# Mutating a minibinder against a Tubby C-terminal domain-containing protein

The target, a Tubby C-terminal domain-containing protein from the Terrabacteria group: MKTFTYTQPVAIESTEVIHVLNGAGEVSSTVQRIYTNGLKKAFDRTMDYRYFVRFDASDVDGQPLFTCKKMSRRGRVHFRGKDFVTGKDYMIAYDGWQIMIPDLIITDGEQKITLNKEMEDWSVFLLNEQPIARWQAVFRDTYFDITLQIEETSPIQQEAFFIAIGQAVLFVGA

The 67-residue starting binder: HPLILTPMERELSEMLLAFLRTLEPGEDASMESVARMILNMSEEDKEDLLQPLKDFAEMVREKARRQ

Predicted complex (target, then binder):
Amino acid sequence: MKTFTYTQPVAIESTEVIHVLNGAGEVSSTVQRIYTNGLKKAFDRTMDYRYFVRFDASDVDGQPLFTCKKMSRRGRVHFRGKDFVTGKDYMIAYDGWQIMIPDLIITDGEQKITLNKEMEDWSVFLLNEQPIARWQAVFRDTYFDITLQIEETSPIQQEAFFIAIGQAVLFVGA
Amino acid sequence: HPLILTPMERELSEMLLAFLRTLEPGEDASMESVARMILNMSEEDKEDLLQPLKDFAEMVREKARRQ
Repeated sequence: MKTFTYTQPVAIESTEVIHVLNGAGEVSSTVQRIYTNGLKKAFDRTMDYRYFVRFDASDVDGQPLFTCKKMSRRGRVHFRGKDFVTGKDYMIAYDGWQIMIPDLIITDGEQKITLNKEMEDWSVFLLNEQPIARWQAVFRDTYFDITLQIEETSPIQQEAFFIAIGQAVLFVGA
Repeated sequence: HPLILTPMERELSEMLLAFLRTLEPGEDASMESVARMILNMSEEDKEDLLQPLKDFAEMVREKARRQ
């Protein structure tokens, strides 16, 4: 089990660079909320900062690792992910018509990862019904403590994948 | 400097002008200044703004119908 931790400001619109710590307490990557345009951020203020959602994760040298962007913002919400190391594209969408606390499907067209979304507990990434990672945010008054754990058996060991998706899909959400 | 707009860019400019006039009443926004903003955007940003500006215009029409 590999463990990663970071802190998220309570302000969801924050574009501060977040430093992700590995199990040794070293910075292993960064993640940042991205507004490519000041007009997007201004509009998003009127939408509780949940209309334009994009998070970019990078390595310690600033090289891109993963990006997750909200694509549809009304009706059936979905996100796209891009892994810059493997070149894989991902679609993240709700599973079926269920709308309360729905699970999401993450797919590259060949494999499907189920994301069991939880609000006050561990959200779990599942491949072939087996947990491969879990993500939790714990409120600390002025910030959130976030923990990601990746199973040693996971075919995805790059934390940037889970963290960018976690920020866009789980923290900011639909 | 030319202000030749595609139909999509013109629609975006008109909606953005309406948005800015709603958000900041008294702001001296013009069609020319807004068109320059649109022309300086990436294609991705223009595509991203199309639907939300339509939704905002629809919301404004709904508010105007209140008694």

The site centres on a helical stretch of the target carrying L39, K40, A42, F43, R45 and T46. Around it lie the target's loop residues T36, N37, Y51, F52, R73 and R74, and its strand residue K69.

All structures and outcomes here are computed predictions, with nothing measured at the bench. Each mutant is compared with its parent, the best design so far. Residues belong to the binder unless assigned to the target.

## E24Y/L50Y

What happens when tyrosines replace loop residue E24 and helix 3 residue L50, neither in steady contact with the target?

The result is a predicted gain, and this mutant becomes the parent. Y24 hydrogen-bonds to target R45, and Q51 to target R74, while Y50 finds no steady partner. Y24 seems the likelier contributor, though the mutations come together.

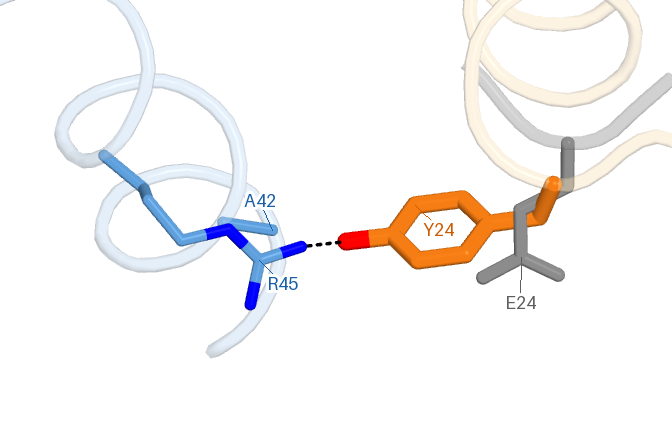
E24Y beside target A42 and R45, with the old side chain gray, the new one orange and target residues blue. Only one of the repeated predictions is pictured each time, with dashes for its possible hydrogen bonds; only those that persist from model to model count as bonds in the text.

## F56V

F56, in helix 3, only grazes target F43. How does valine compare?

Predicted binding is about the same, so the parent stays. V56 rests against target F43 and D55 gains a salt bridge to target R74, but Y24 loses its bond to target R45. These changes may offset one another.

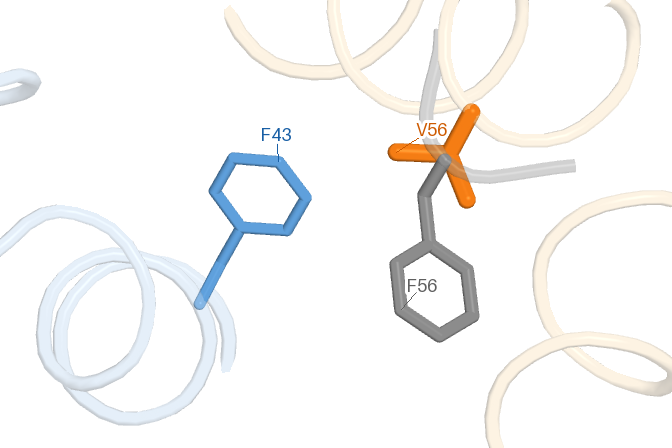
F56V beside target F43.

## E44M/D45P/D48Y

In helix 3, E44 pairs with target K69, D45 with target K40, and D48 with both; D45 also hydrogen-bonds to target T36. What if all three lose their charge?

The mutant is predicted to bind far worse and is dropped. It cannot be placed reliably on the target. Lost salt bridges are a plausible cause, and proline may also disturb the helix.

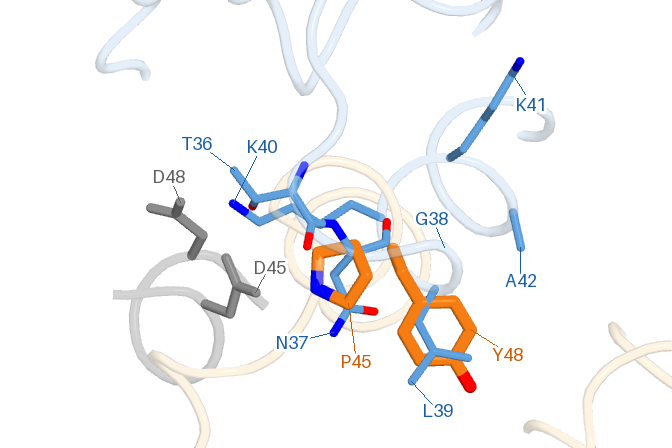
D48Y and D45P laid onto the parent's pose, near target T36 through A42.

## L23V

L23, in helix 1, brushes target T46. What does a shorter, branched side chain do here?

This mutation is predicted to strengthen binding and is carried forward. V23 and F19 now pack against target T46. Y24 lies against target A42 and hydrogen-bonds to its backbone, while Q51 loses its bond to target R74. Valine probably lets this region settle closer to the target helix.

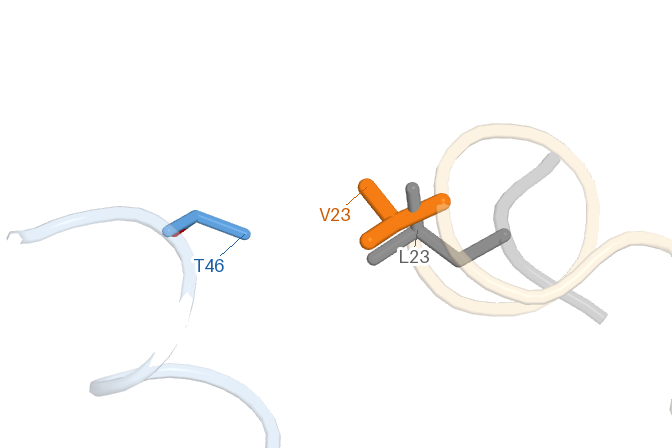
L23V beside target T46.

## V23S/D45Y/E58Y

V23 sits against target T46, D45 holds target T36 and K40, and E58 in helix 3 skims target R74. How do serine and two tyrosines fare?

They bring a large predicted loss, and the parent stands. With no dependable pose, the cause is uncertain, but losing either valine's packing or aspartate's charge could contribute.

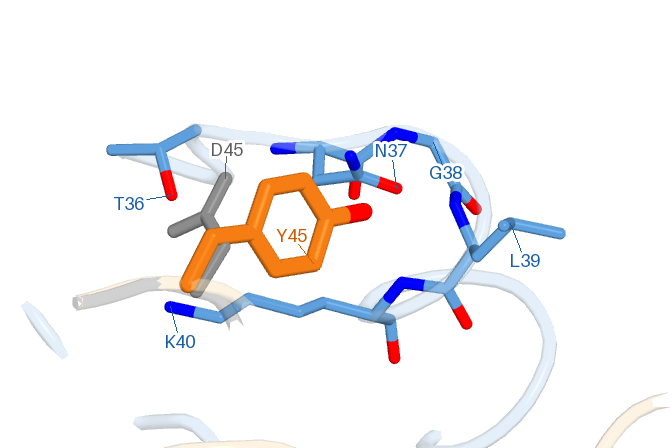
D45Y laid onto the parent's pose, near target T36 through K40.

## L16F/Y24F/D45K

L16 in helix 1 meets target L39, Y24 bonds to target A42, and D45 pairs with target K40. What follows from changing all three?

Predicted binding falls sharply, and the mutant is set aside. No trustworthy arrangement emerges. K45 would put a positive charge beside target K40, so repulsion is plausible, although the phenylalanines may share the blame.

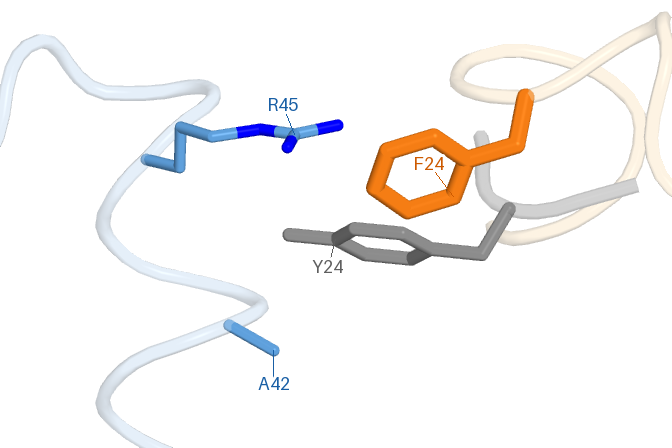
Y24F beside target A42 and R45.

## Y24F

Y24 both packs against target A42 and hydrogen-bonds to its backbone. What if only its hydroxyl is removed?

The mutant is predicted to bind worse, so tyrosine stays. F24 keeps the packing but cannot make the hydrogen bond, suggesting that the hydroxyl itself contributes.

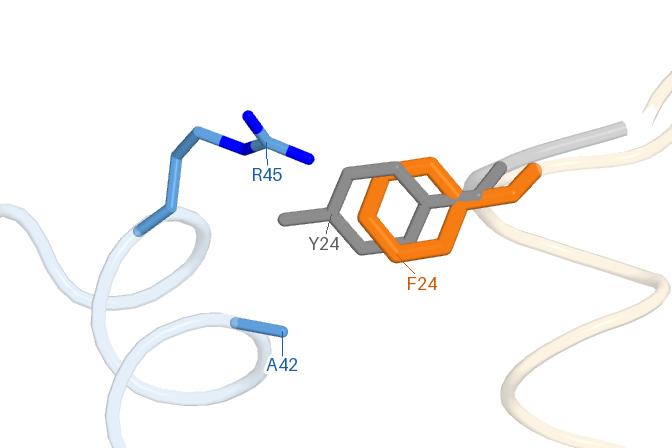
Y24F with target A42 and R45.

## P52Y

P52, in helix 3, nestles among target F43, Y51 and F52. How does tyrosine fare in this aromatic patch?

There is little predicted change, and the parent is retained. Y52 keeps those neighbours, reaches target M47, and forms hydrogen bonds with target F43, T46 and Y51. Other packing appears too, but F19, Y24 and M41 each lose some. The larger ring seems to trade one set of contacts for another.

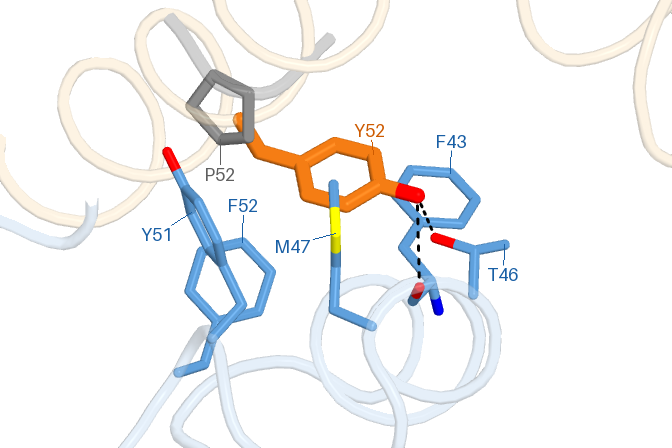
P52Y among target F43, T46, M47, Y51 and F52.

## L53K

L53, in helix 3, leans on target F43. What does lysine do in its place?

It is predicted to weaken binding greatly and is not kept. K53 has no steady target partner, and P52 loses target F43, although L16 and L49 now reach that ring and M59 meets target M47. A charged side chain is probably a poor cover for this hydrophobic surface.

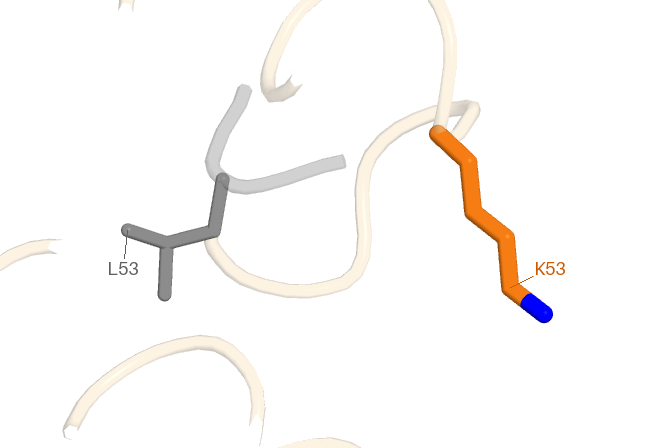
L53K, with the old binder laid onto the new pose.

## D45E/F56D

D45 engages target T36 and K40, while F56 lightly touches target F43. What if the first acid lengthens and the ring becomes an acid?

A large predicted loss leaves the parent in place. The mutant has no reliable pose. Glutamate may have the wrong reach, or D56 may be unwelcome beside hydrophobic groups; this pair cannot separate the two.

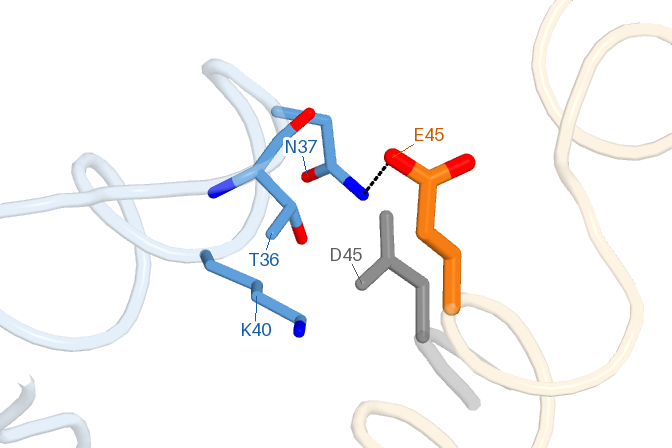
D45E beside target T36, N37 and K40.

## F19S/E44K/L53K

F19 in helix 1 covers target F43 and T46, E44 pairs with target K69, and L53 meets target F43. How do serine and two lysines compare?

This mutant is predicted to bind much worse and is discarded. Its placement is too uncertain to show contacts. L53K alone already gives a large predicted loss, so the cost of the other mutations is unknown.

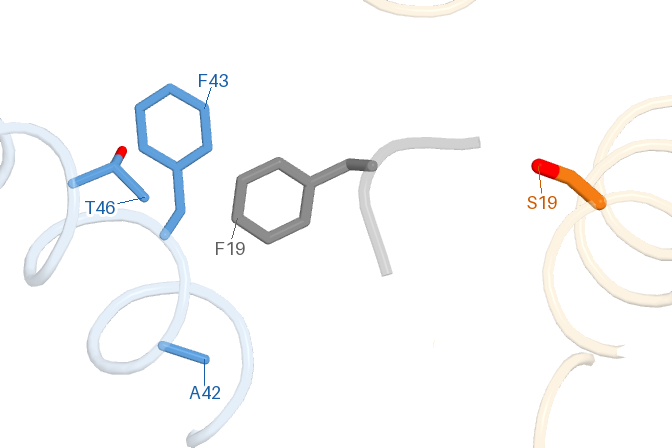
F19S laid onto the parent's pose, near target A42, F43 and T46.

## I38V/D55E

I38 in helix 2 has no steady target contact, and D55 in helix 3 pairs with target R74. What comes of two conservative mutations?

Together they give a predicted gain and a new parent. E55 keeps the salt bridge and V38 still has no target partner, so the contacts do not explain the improvement.

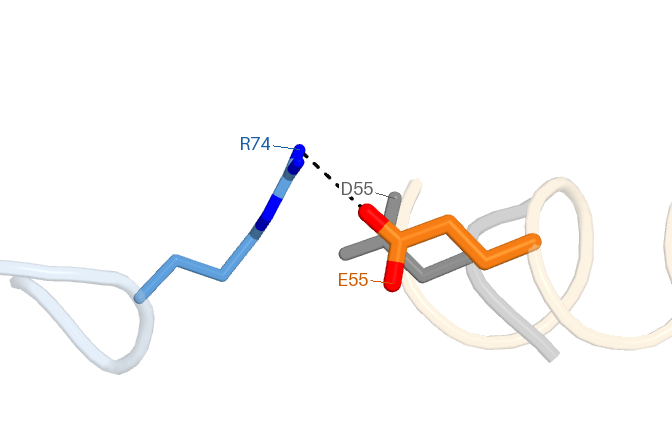
D55E beside target R74.

## Y24E/P52W

Y24 bonds to target A42, and P52 touches target F43 and Y51. What happens with glutamate and tryptophan there?

The pair is predicted to weaken binding and is left behind. E24 makes no steady contact, while W52 spreads across target F43, M47, Y51 and F52. The pose shifts, and E55 swaps its salt bridge with target R74 for a hydrogen bond to target Y51. Losing Y24 probably matters, as with Y24F, but tryptophan's bulk may too.

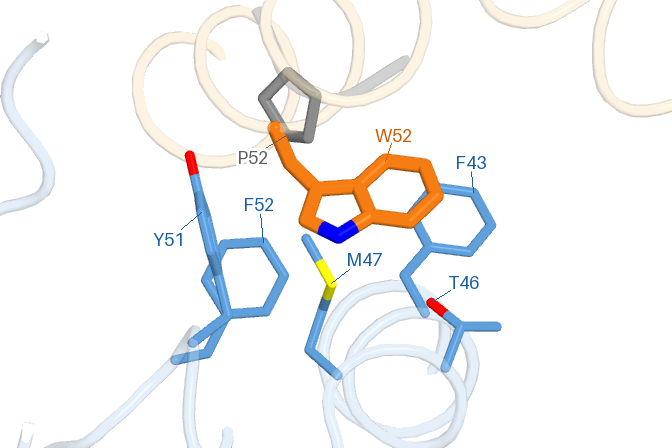
P52W among target F43, T46, M47, Y51 and F52.

## M41F

Loop residue M41 lies against target N37 and L39. How does a ring compare?

The outcome is a predicted loss, so methionine remains. F41 keeps both partners, and D45 adds a hydrogen bond to target N37. The contacts offer no clear reason, though flexible methionine may fit more easily.

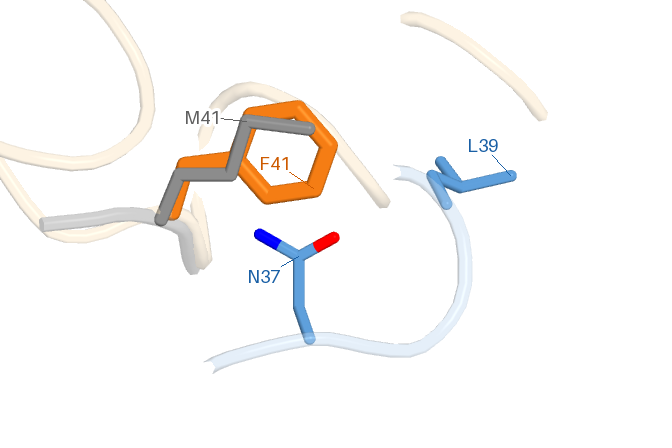
M41F beside target N37 and L39.

## L16A/A18I/E55D

In helix 1, L16 touches target L39 and A18 has no steady partner; in helix 3, E55 pairs with target R74. What does resizing all three do?

The mutant is predicted to bind far better and becomes the parent. A16 hardly reaches target L39, I18 makes no steady contact, and D55 keeps the salt bridge. F19 now packs against target L39 and A42, and L49 against target L39. Trimming L16 may make room for them, but no mutation here is tested alone.

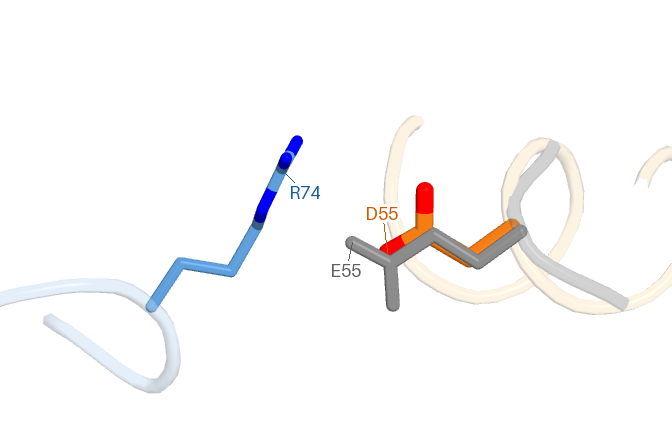
E55D beside target R74.

## L16A/A18I/L23V/E24Y/I38V/L50Y

The best design overall carries these six mutations and is predicted to bind far better than the start, with a confidently modelled interface.

Its sequence: HPLILTPMERELSEMALIFLRTVYPGEDASMESVARMVLNMSEEDKEDLYQPLKDFAEMVREKARRQ

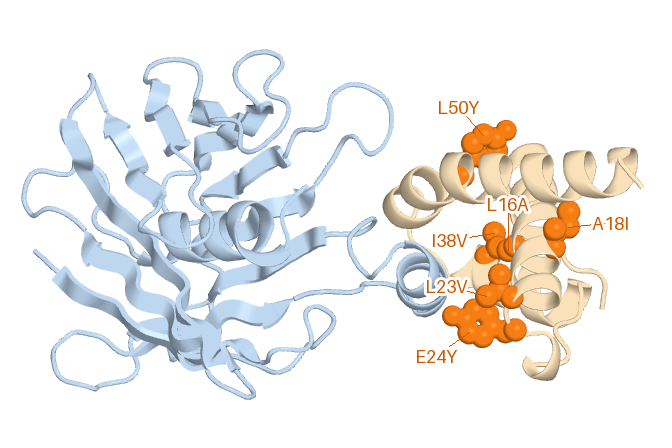
The whole final complex, with the target pale blue, the binder pale orange and side chains that differ from the start as orange spheres.

The predictions favor hydrophobic cover for the target helix: aromatic F19 at the centre, compact V23 against target T46, L53 against target F43, and L20, M37, M41 and L49 around target L39. P52 meets the aromatic patch, where tyrosine brings no net benefit. Position 24 favors tyrosine, whose hydroxyl reaches the backbone of target A42, and a small residue at 16 may help.

Around this core, the favored designs keep acids at 44, 45, 48 and 55, facing target K40, K69, R73 and R74. Every mutant that replaces D45 shows a large predicted loss, though always alongside other mutations. The predictions argue against stripping this acidic cluster, placing lysine at 53, or using phenylalanine at 24 or 41.